# Editing a minibinder against a tail fiber assembly protein

The starting design was a helical minibinder of 80 residues, set against a tail fiber assembly protein from Enterobacterales. All structures and binding outcomes here came from computation rather than measurement.

Target: MMEFGYSKTTNAFYDMSRKDLFIEAGTWPGDVVEVEQNIADEFMQTPPSGKLRVSGDDGLPTWGDIPPPTYEQMEVVAGQQKTVLRGVADAEISWRQDAVDAGIATEEETAALSEWKKYRVLLMRVDTAKPVWPTPPGEQAS

Starting design: QYFIIFIPAFFIFLIRTKDKRADKAFKLLKDKKARKVFQKAYKKYVKKYGKNANPNKLYEFFKENKEEIMKELLKVLESQ

In silico complex, binder last:
């Protein structure tokens, strides 16, 4: 009995020695096939540069070229990026607004506050299905 | 899907990294509270890599998150 199996439909590996446990738990796909140790060792690793694991026509794993992102993948990534950039904008605005409200803001802080507010508005308008990212204030932050 | 891809992959990661806690974690495979731990971790994975990410990304995710997941699983085991 081989140590690992592979499922073409899930593109994932399974512990053959505990197959019955996983079946009973409902966590075992119906198309798992045993694979030799060298196949499991090679294709469980971080992919080689420019590659990702895909299932081959024979039901075994192989290295394929990274495909263009799907629409769904692109939208998820864009949503994550929007959240990250909004957090940065919120932080940059928050302390500068406090300085203005306290009457101790420098001219530089006040000008940057205005630019960060403009940026945040444009950022909130980004459509994650077709993202066009605004340029954040300052080309080289440090 | 977290139950048919994510959960089995976590256990493979424990086996391949020779984590001595693997046998304890296997006791929780059907545990409802443990399933919530896995679902929470899976949501974190989806947030980082997307719902349809290549399952190869699970190795990288588990390198960063194994200890957090194991900590929560062991708390579930202690509560039984």
């Amino acid at each position: 009995m081989m140590e690992f199996g592979y499922s073409k439909t899930t593109n994932a590996f399974y512990d053959m020695s505990r197959k019955d446990l996983f079946i009973e738990a409902g966590t075992w796909p119906g198309d798992v096939v045993e694979v030799e140790q060298n196949i499991a060792d090679e294709f469980m690793q971080t992919p080689p540069s420019g590659k990702l694991r895909v299932s081959g026509d024979d039901g075994l794993p192989t290295w394929g070229d990274i495909p263009p992102p799907t629409y769904e993948q692109m939208e998820v990534v864009a949503g994550q990026q929007k959240t990250v950039l909004r957090g940065v904008a919120d932080a940059e605005i928050s302390w500068r607004q406090d300085a203005v409200d306290a009457g101790i803001a420098t001219e530089e802080e006040t000008a940057a506050l205005s630019e960060w507010k403009k940026y945040r508005v444009l950022l909130m308008r980004v459509d994650t299905a077709k993202p066009v990212w605004p340029t954040p204030p300052g080309e080289q932050a440090s | 899907q977290y139950f048919i891809i994510f959960i089995p992959a976590f256990f493979i990661f424990l086996i391949r990294t020779k984590d001595k806690r693997a046998d304890k974690a296997f006791k929780l495979l059907k545990d409802k509270k443990a399933r919530k731990v896995f679902q929470k971790a899976y949501k974190k994975y989806v947030k980082k890599y997307g719902k349809n990410a290549n399952p190869n990304k699970l190795y990288e995710f588990f390198k960063e998150n194994k200890e957090e997941i194991m900590k929560e699983l062991l708390k579930v085991l202690e509560s039984q």

The binder's first helix lay across target Phe4, Phe13, Tyr14, Phe22 and Met44. Helix 2 met the target between Arg18 and Ala25, while helix 4 sat beside target Thr46, Pro47 and Arg53. Every edit was made in the binder and compared with the best design so far.

## 1. p.Ile4Asn

Binder Ile4, in helix 1, rested on target Thr27, Trp28 and Pro29, and its backbone hydrogen-bonded to Tyr14. The edit greatly weakened predicted binding. No reliable pose emerged, but polar asparagine probably suited this largely nonpolar patch poorly.

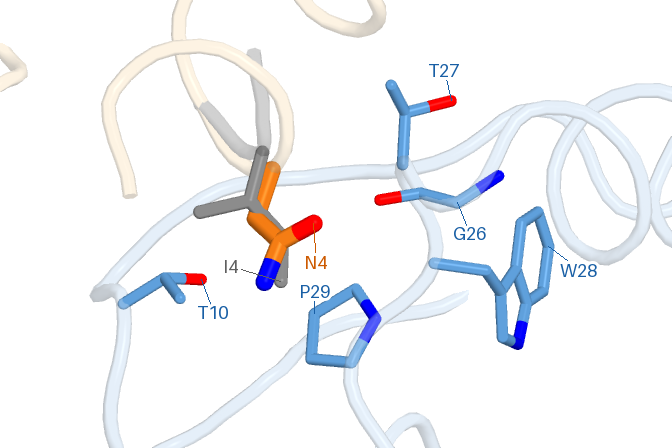
The p.Ile4Asn site, with the old side chain gray, the new one orange, and target residues including Thr27, Trp28 and Pro29 blue. Only one of the repeated predictions is pictured each time, with dashes for its possible hydrogen bonds; the text follows the consensus of the predictions, so the two can differ.

## 2. p.Glu60Asp

Binder Glu60, in helix 4, hydrogen-bonded to target Thr46. The consequence of shortening it was much weaker predicted binding. The variant could not be placed with confidence, although the result suggested that negative charge alone was insufficient.

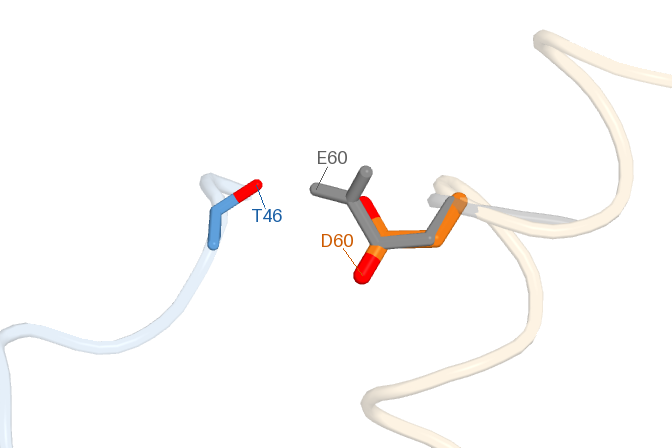
The p.Glu60Asp edit beside target Thr46.

## 3. p.Lys30His

Lys30, in a binder loop, touched target Ala25 and formed a salt bridge with Glu24. The sequence containing histidine was predicted to bind far more loosely. Its placement was uncertain; a shorter, mostly neutral side chain may have failed to sustain the charge pair.

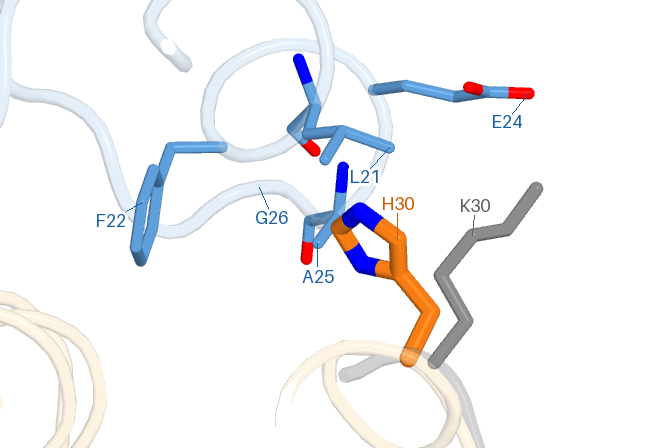
The p.Lys30His variant overlaid on the earlier pose, near target Glu24 and Ala25.

## 4. p.Ile12Phe

Binder Ile12, in helix 1, nestled among target Phe4, Phe13, Tyr14 and Met44. Here phenylalanine sharply lowered predicted binding and left no dependable pose. Its rigid ring was perhaps too bulky for the space.

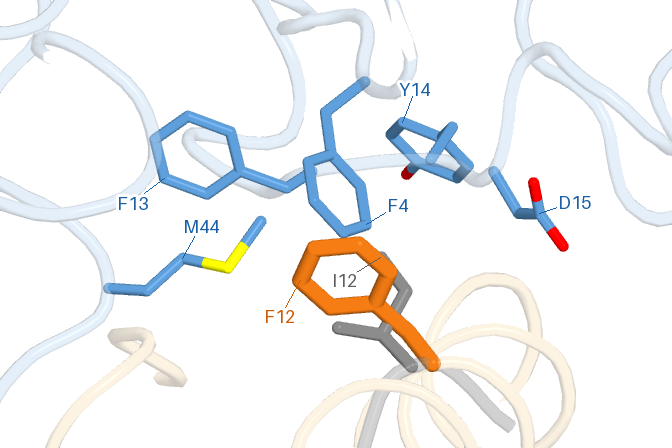
The p.Ile12Phe variant overlaid on the earlier pose, among target Phe4, Phe13, Tyr14 and Met44.

## 5. p.Asn54Glu

Binder loop residue Asn54 touched target Leu52 and hydrogen-bonded to the backbone of Arg53. The edit severely weakened modelled binding. The pose was unresolved, but glutamate's inability to donate a hydrogen bond offered one possible reason.

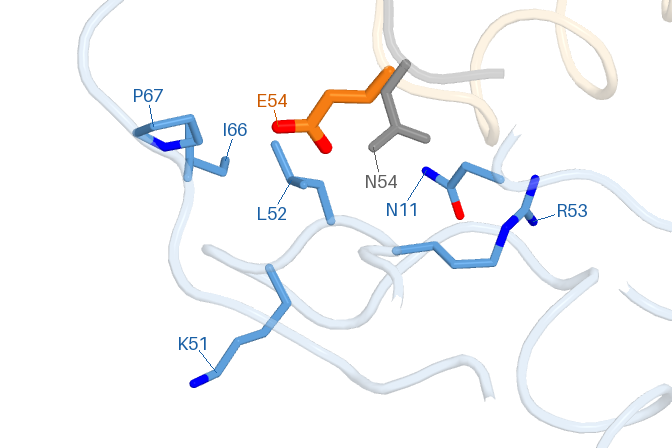
The p.Asn54Glu variant superimposed on the earlier pose, near target Leu52 and Arg53.

## 6. p.Glu60Leu

Leucine replaced binder Glu60, the hydrogen-bond partner of target Thr46. The predicted consequence was greatly weakened binding, without a trustworthy pose. Taken with the aspartate result, this suggested that both length and polarity mattered, though not necessarily through that bond.

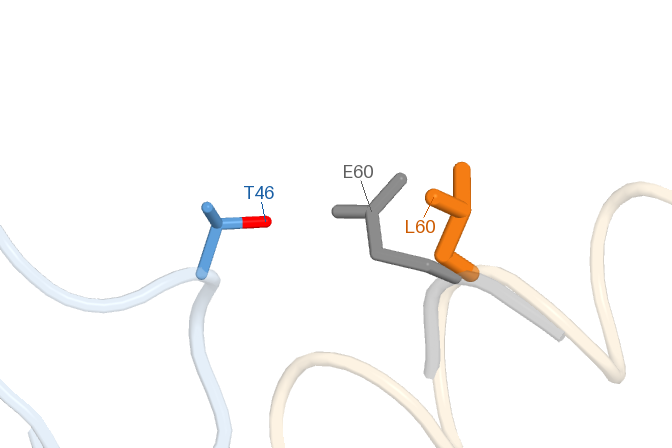
The p.Glu60Leu variant superimposed on the earlier pose, beside target Thr46.

## 7. p.Phe26Tyr

Binder Phe26, in helix 2, lay against target Arg18 and Phe22. The sequence containing tyrosine was predicted to bind more tightly and became the best design so far.

The ring kept both contacts and added target Leu21, while a hydrogen bond formed to Asp15. Tyrosine's hydroxyl probably suited this border between nonpolar and charged surface. Elsewhere, binder Ile15 reached target Phe4, and binder Glu60 lost its bond to target Thr46, so that bond appeared dispensable.

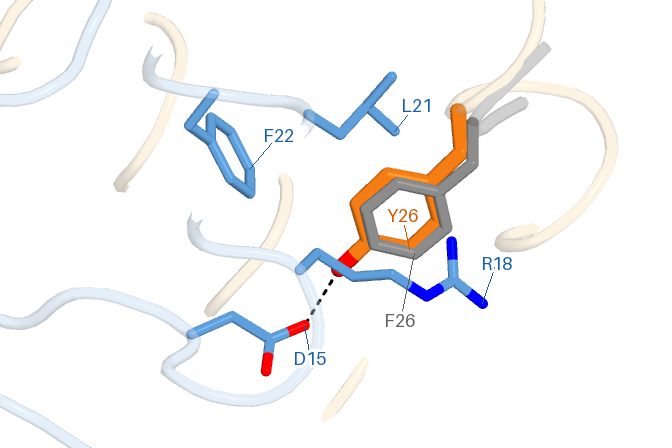
The p.Phe26Tyr edit among target Asp15, Arg18, Leu21 and Phe22.

## 8. p.Ile12Glu

With Tyr26 carried forward, binder Ile12 contacted target Phe4, Phe13, Tyr14, Asp15 and Met44. Here glutamate raised predicted binding, and this edit was also kept.

Glu12 still touched target Phe13 and Met44, but now hydrogen-bonded to the Phe13 backbone and formed a salt bridge with Arg53. These polar partners probably compensated for placing a charge beside nonpolar residues. The pose shifted: binder Ile15 and Arg16 gained contacts with target Met44, and binder Pro8 met target Thr10, while binder Ile4 lost its hold on target Thr10, Tyr14 and Thr27.

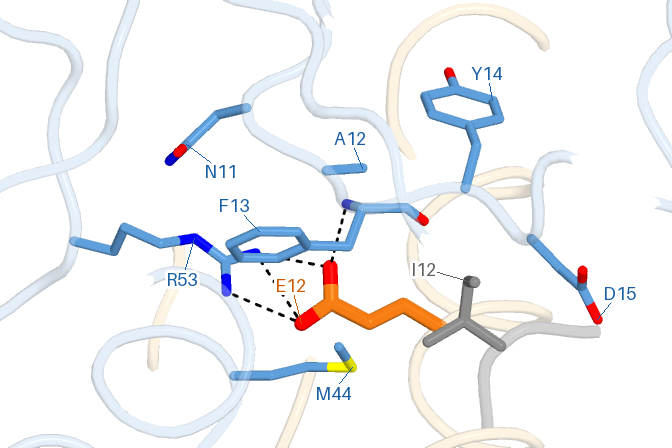
The p.Ile12Glu edit near target Phe13, Met44 and Arg53.

## 9. p.Glu12Lys

This edit reversed the charge of binder Glu12, which paired with target Arg53. It greatly weakened predicted binding. No convincing pose remained, plausibly because lysine repelled the arginine.

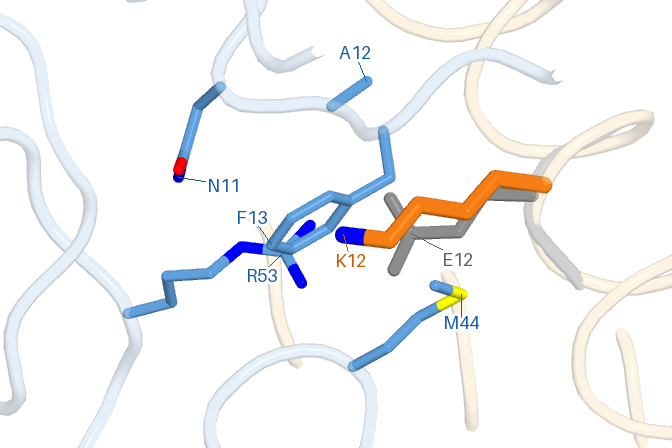
The p.Glu12Lys variant overlaid on the earlier pose, near target Phe13, Met44 and Arg53.

## 10. p.Glu12Asp

Binder Glu12, which spanned target Phe13, Met44 and Arg53, was shortened by one carbon. The consequence was much weaker computed binding. Aspartate retained the salt bridge and touched target Ala12, but lost the backbone hydrogen bond and the packing against Phe13 and Met44. Glutamate's reach apparently let it satisfy all these partners together.

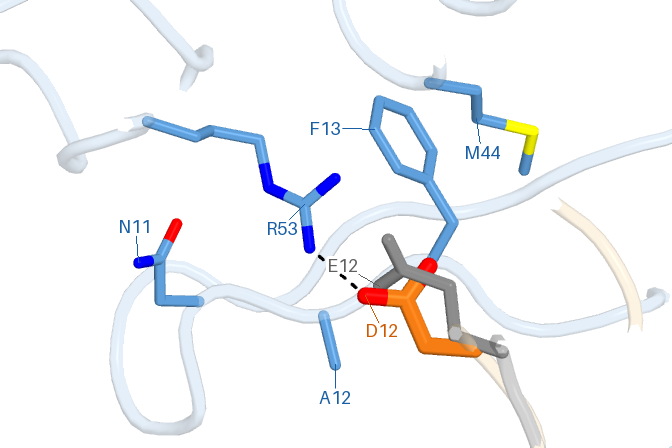
The p.Glu12Asp edit near target Ala12, Phe13, Met44 and Arg53.

## 11. p.Asn52Thr

Binder loop residue Asn52 hydrogen-bonded to target Glu72 and, through its own backbone, to Gln73. The sequence containing threonine was predicted to bind about as tightly and was not retained. It bonded to Gln73 alone, suggesting that the Glu72 bond contributed little.

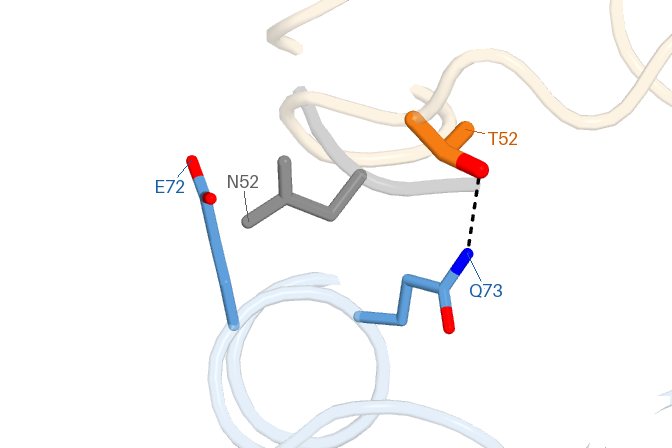
The p.Asn52Thr edit beside target Glu72 and Gln73.

## 12. p.Asn52Gln

Glutamine lengthened binder Asn52, the partner of target Glu72 and Gln73. Here the edit kept predicted binding roughly steady. The longer amide rested against Gln73 and hydrogen-bonded to it, apparently an even exchange for the old contacts.

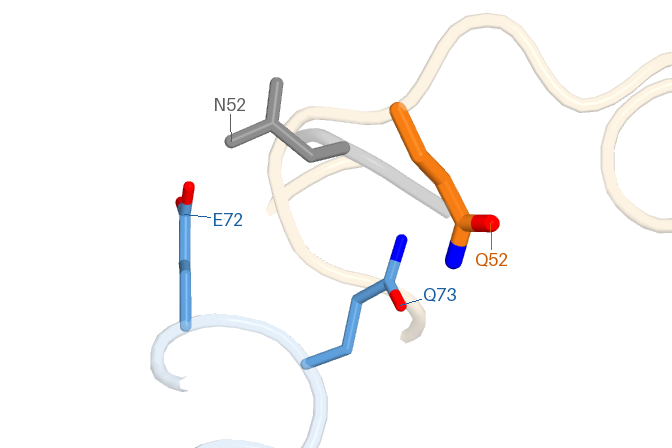
The p.Asn52Gln edit beside target Glu72 and Gln73.

## 13. p.Gly50Glu

Gly50, in the same binder loop, only grazed target Val76. Glutamate greatly weakened predicted binding. It found no lasting partner, and binder Pro8, Tyr26 and Asn52 lost contacts with target Thr10, Leu21 and Glu72, respectively. Local contacts did not explain the large effect; the loop may have needed backbone angles that favor glycine.

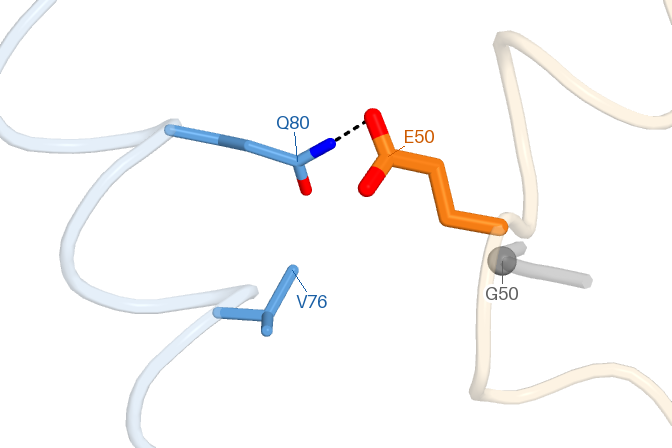
The p.Gly50Glu edit near target Val76 and Gln80.

## 14. p.Tyr59Glu

Binder Tyr59, in helix 4, hydrogen-bonded to target Arg53. The consequence of the edit was weakened predicted binding. Glutamate instead touched and hydrogen-bonded to target Thr46, while binder Ile15 and Arg16 lost their packing against target Met44. That disturbance of helix 1 may have outweighed the new bond.

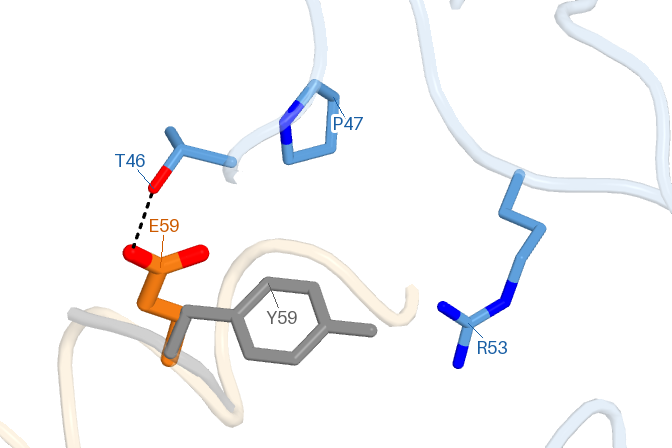
The p.Tyr59Glu edit near target Thr46, Pro47 and Arg53.

## 15. p.Lys47Asn

Binder Lys47, in helix 3, made only glancing contact with target Gln80. The sequence containing asparagine bound with essentially unchanged predicted tightness. Its hydrogen bond to Gln80 came from the binder backbone, so the side chain probably mattered little.

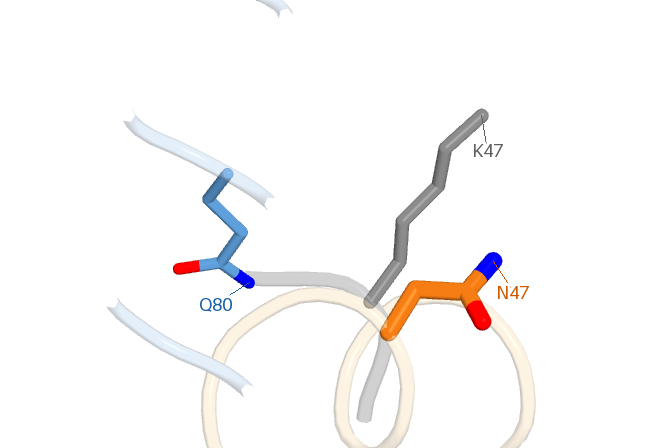
The p.Lys47Asn edit beside target Gln80.

## 16. p.Ile4Val

In the best design so far, binder Ile4 merely brushed target Thr10. Here valine kept modelled binding about level and made the same faint contact. Unlike the earlier asparagine, it preserved nonpolar character, and the shifted pose probably asked less of this position.

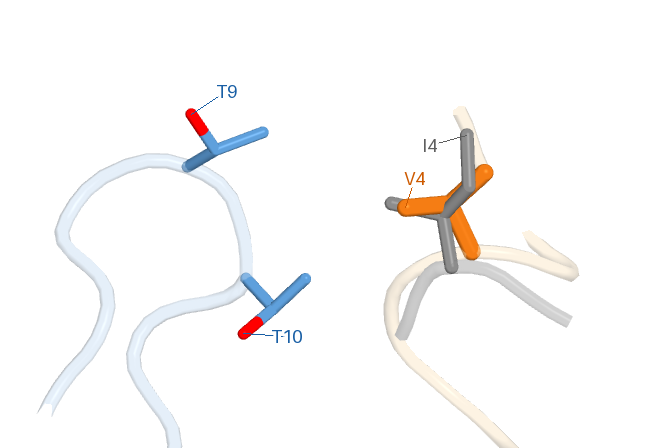
The p.Ile4Val edit near target Thr9 and Thr10.

## 17. p.Asn52Leu

Leucine replaced binder Asn52, removing the amide that bonded to target Glu72. The edit had no appreciable effect on predicted binding. The bond from the binder backbone to target Gln73 survived, consistent with a position that tolerated varied side chains.

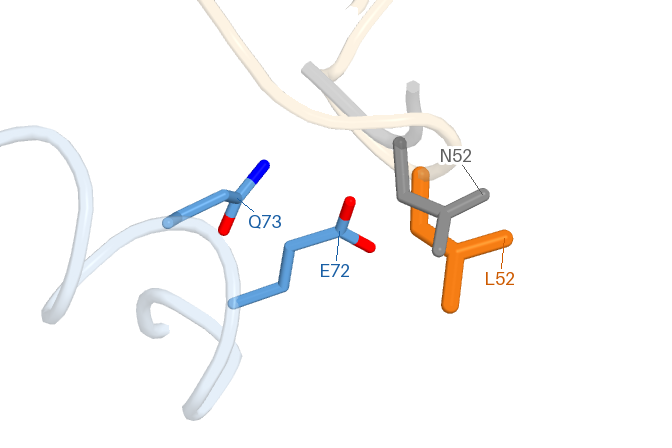
The p.Asn52Leu edit beside target Glu72 and Gln73.

## What the target wants from a binder

The best design overall carried p.Phe26Tyr and p.Ile12Glu. Its predicted binding was far better than that of the start, and its interface was modelled with confidence.

Final design: QYFIIFIPAFFEFLIRTKDKRADKAYKLLKDKKARKVFQKAYKKYVKKYGKNANPNKLYEFFKENKEEIMKELLKVLESQ

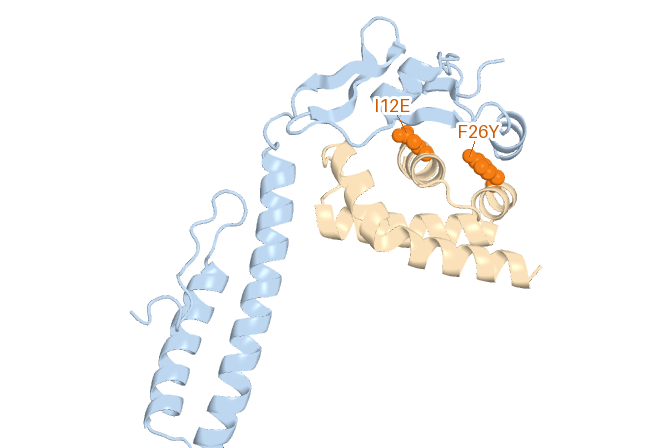
The final complex, with the target pale blue, the binder pale orange, and the side chains from p.Ile12Glu and p.Phe26Tyr as orange spheres.

The predictions favored glutamate at binder position 12, long enough to reach both target Arg53 and the Phe13 backbone. At position 26 they favored tyrosine against target Arg18, Leu21 and Phe22, although its bond to Asp15 was absent from the final model. Nonpolar binder residues Pro8, Phe11, Ile15 and Leu29 covered the surface formed by target Phe4, Tyr14, Leu21, Phe22 and Met44, and binder Asp23 paired with target Arg18, but none was tested by an edit.

The predictions also favored keeping binder Gly50 and Tyr59 and, at least in the starting pose, Lys30, Asn54, Glu60 and a nonpolar residue at position 4. Positions 47 and 52 tolerated the replacements tried without benefiting. The edits to avoid included an aromatic ring, a positive charge or a shorter acid at position 12, and glutamate at positions 50, 54 or 59.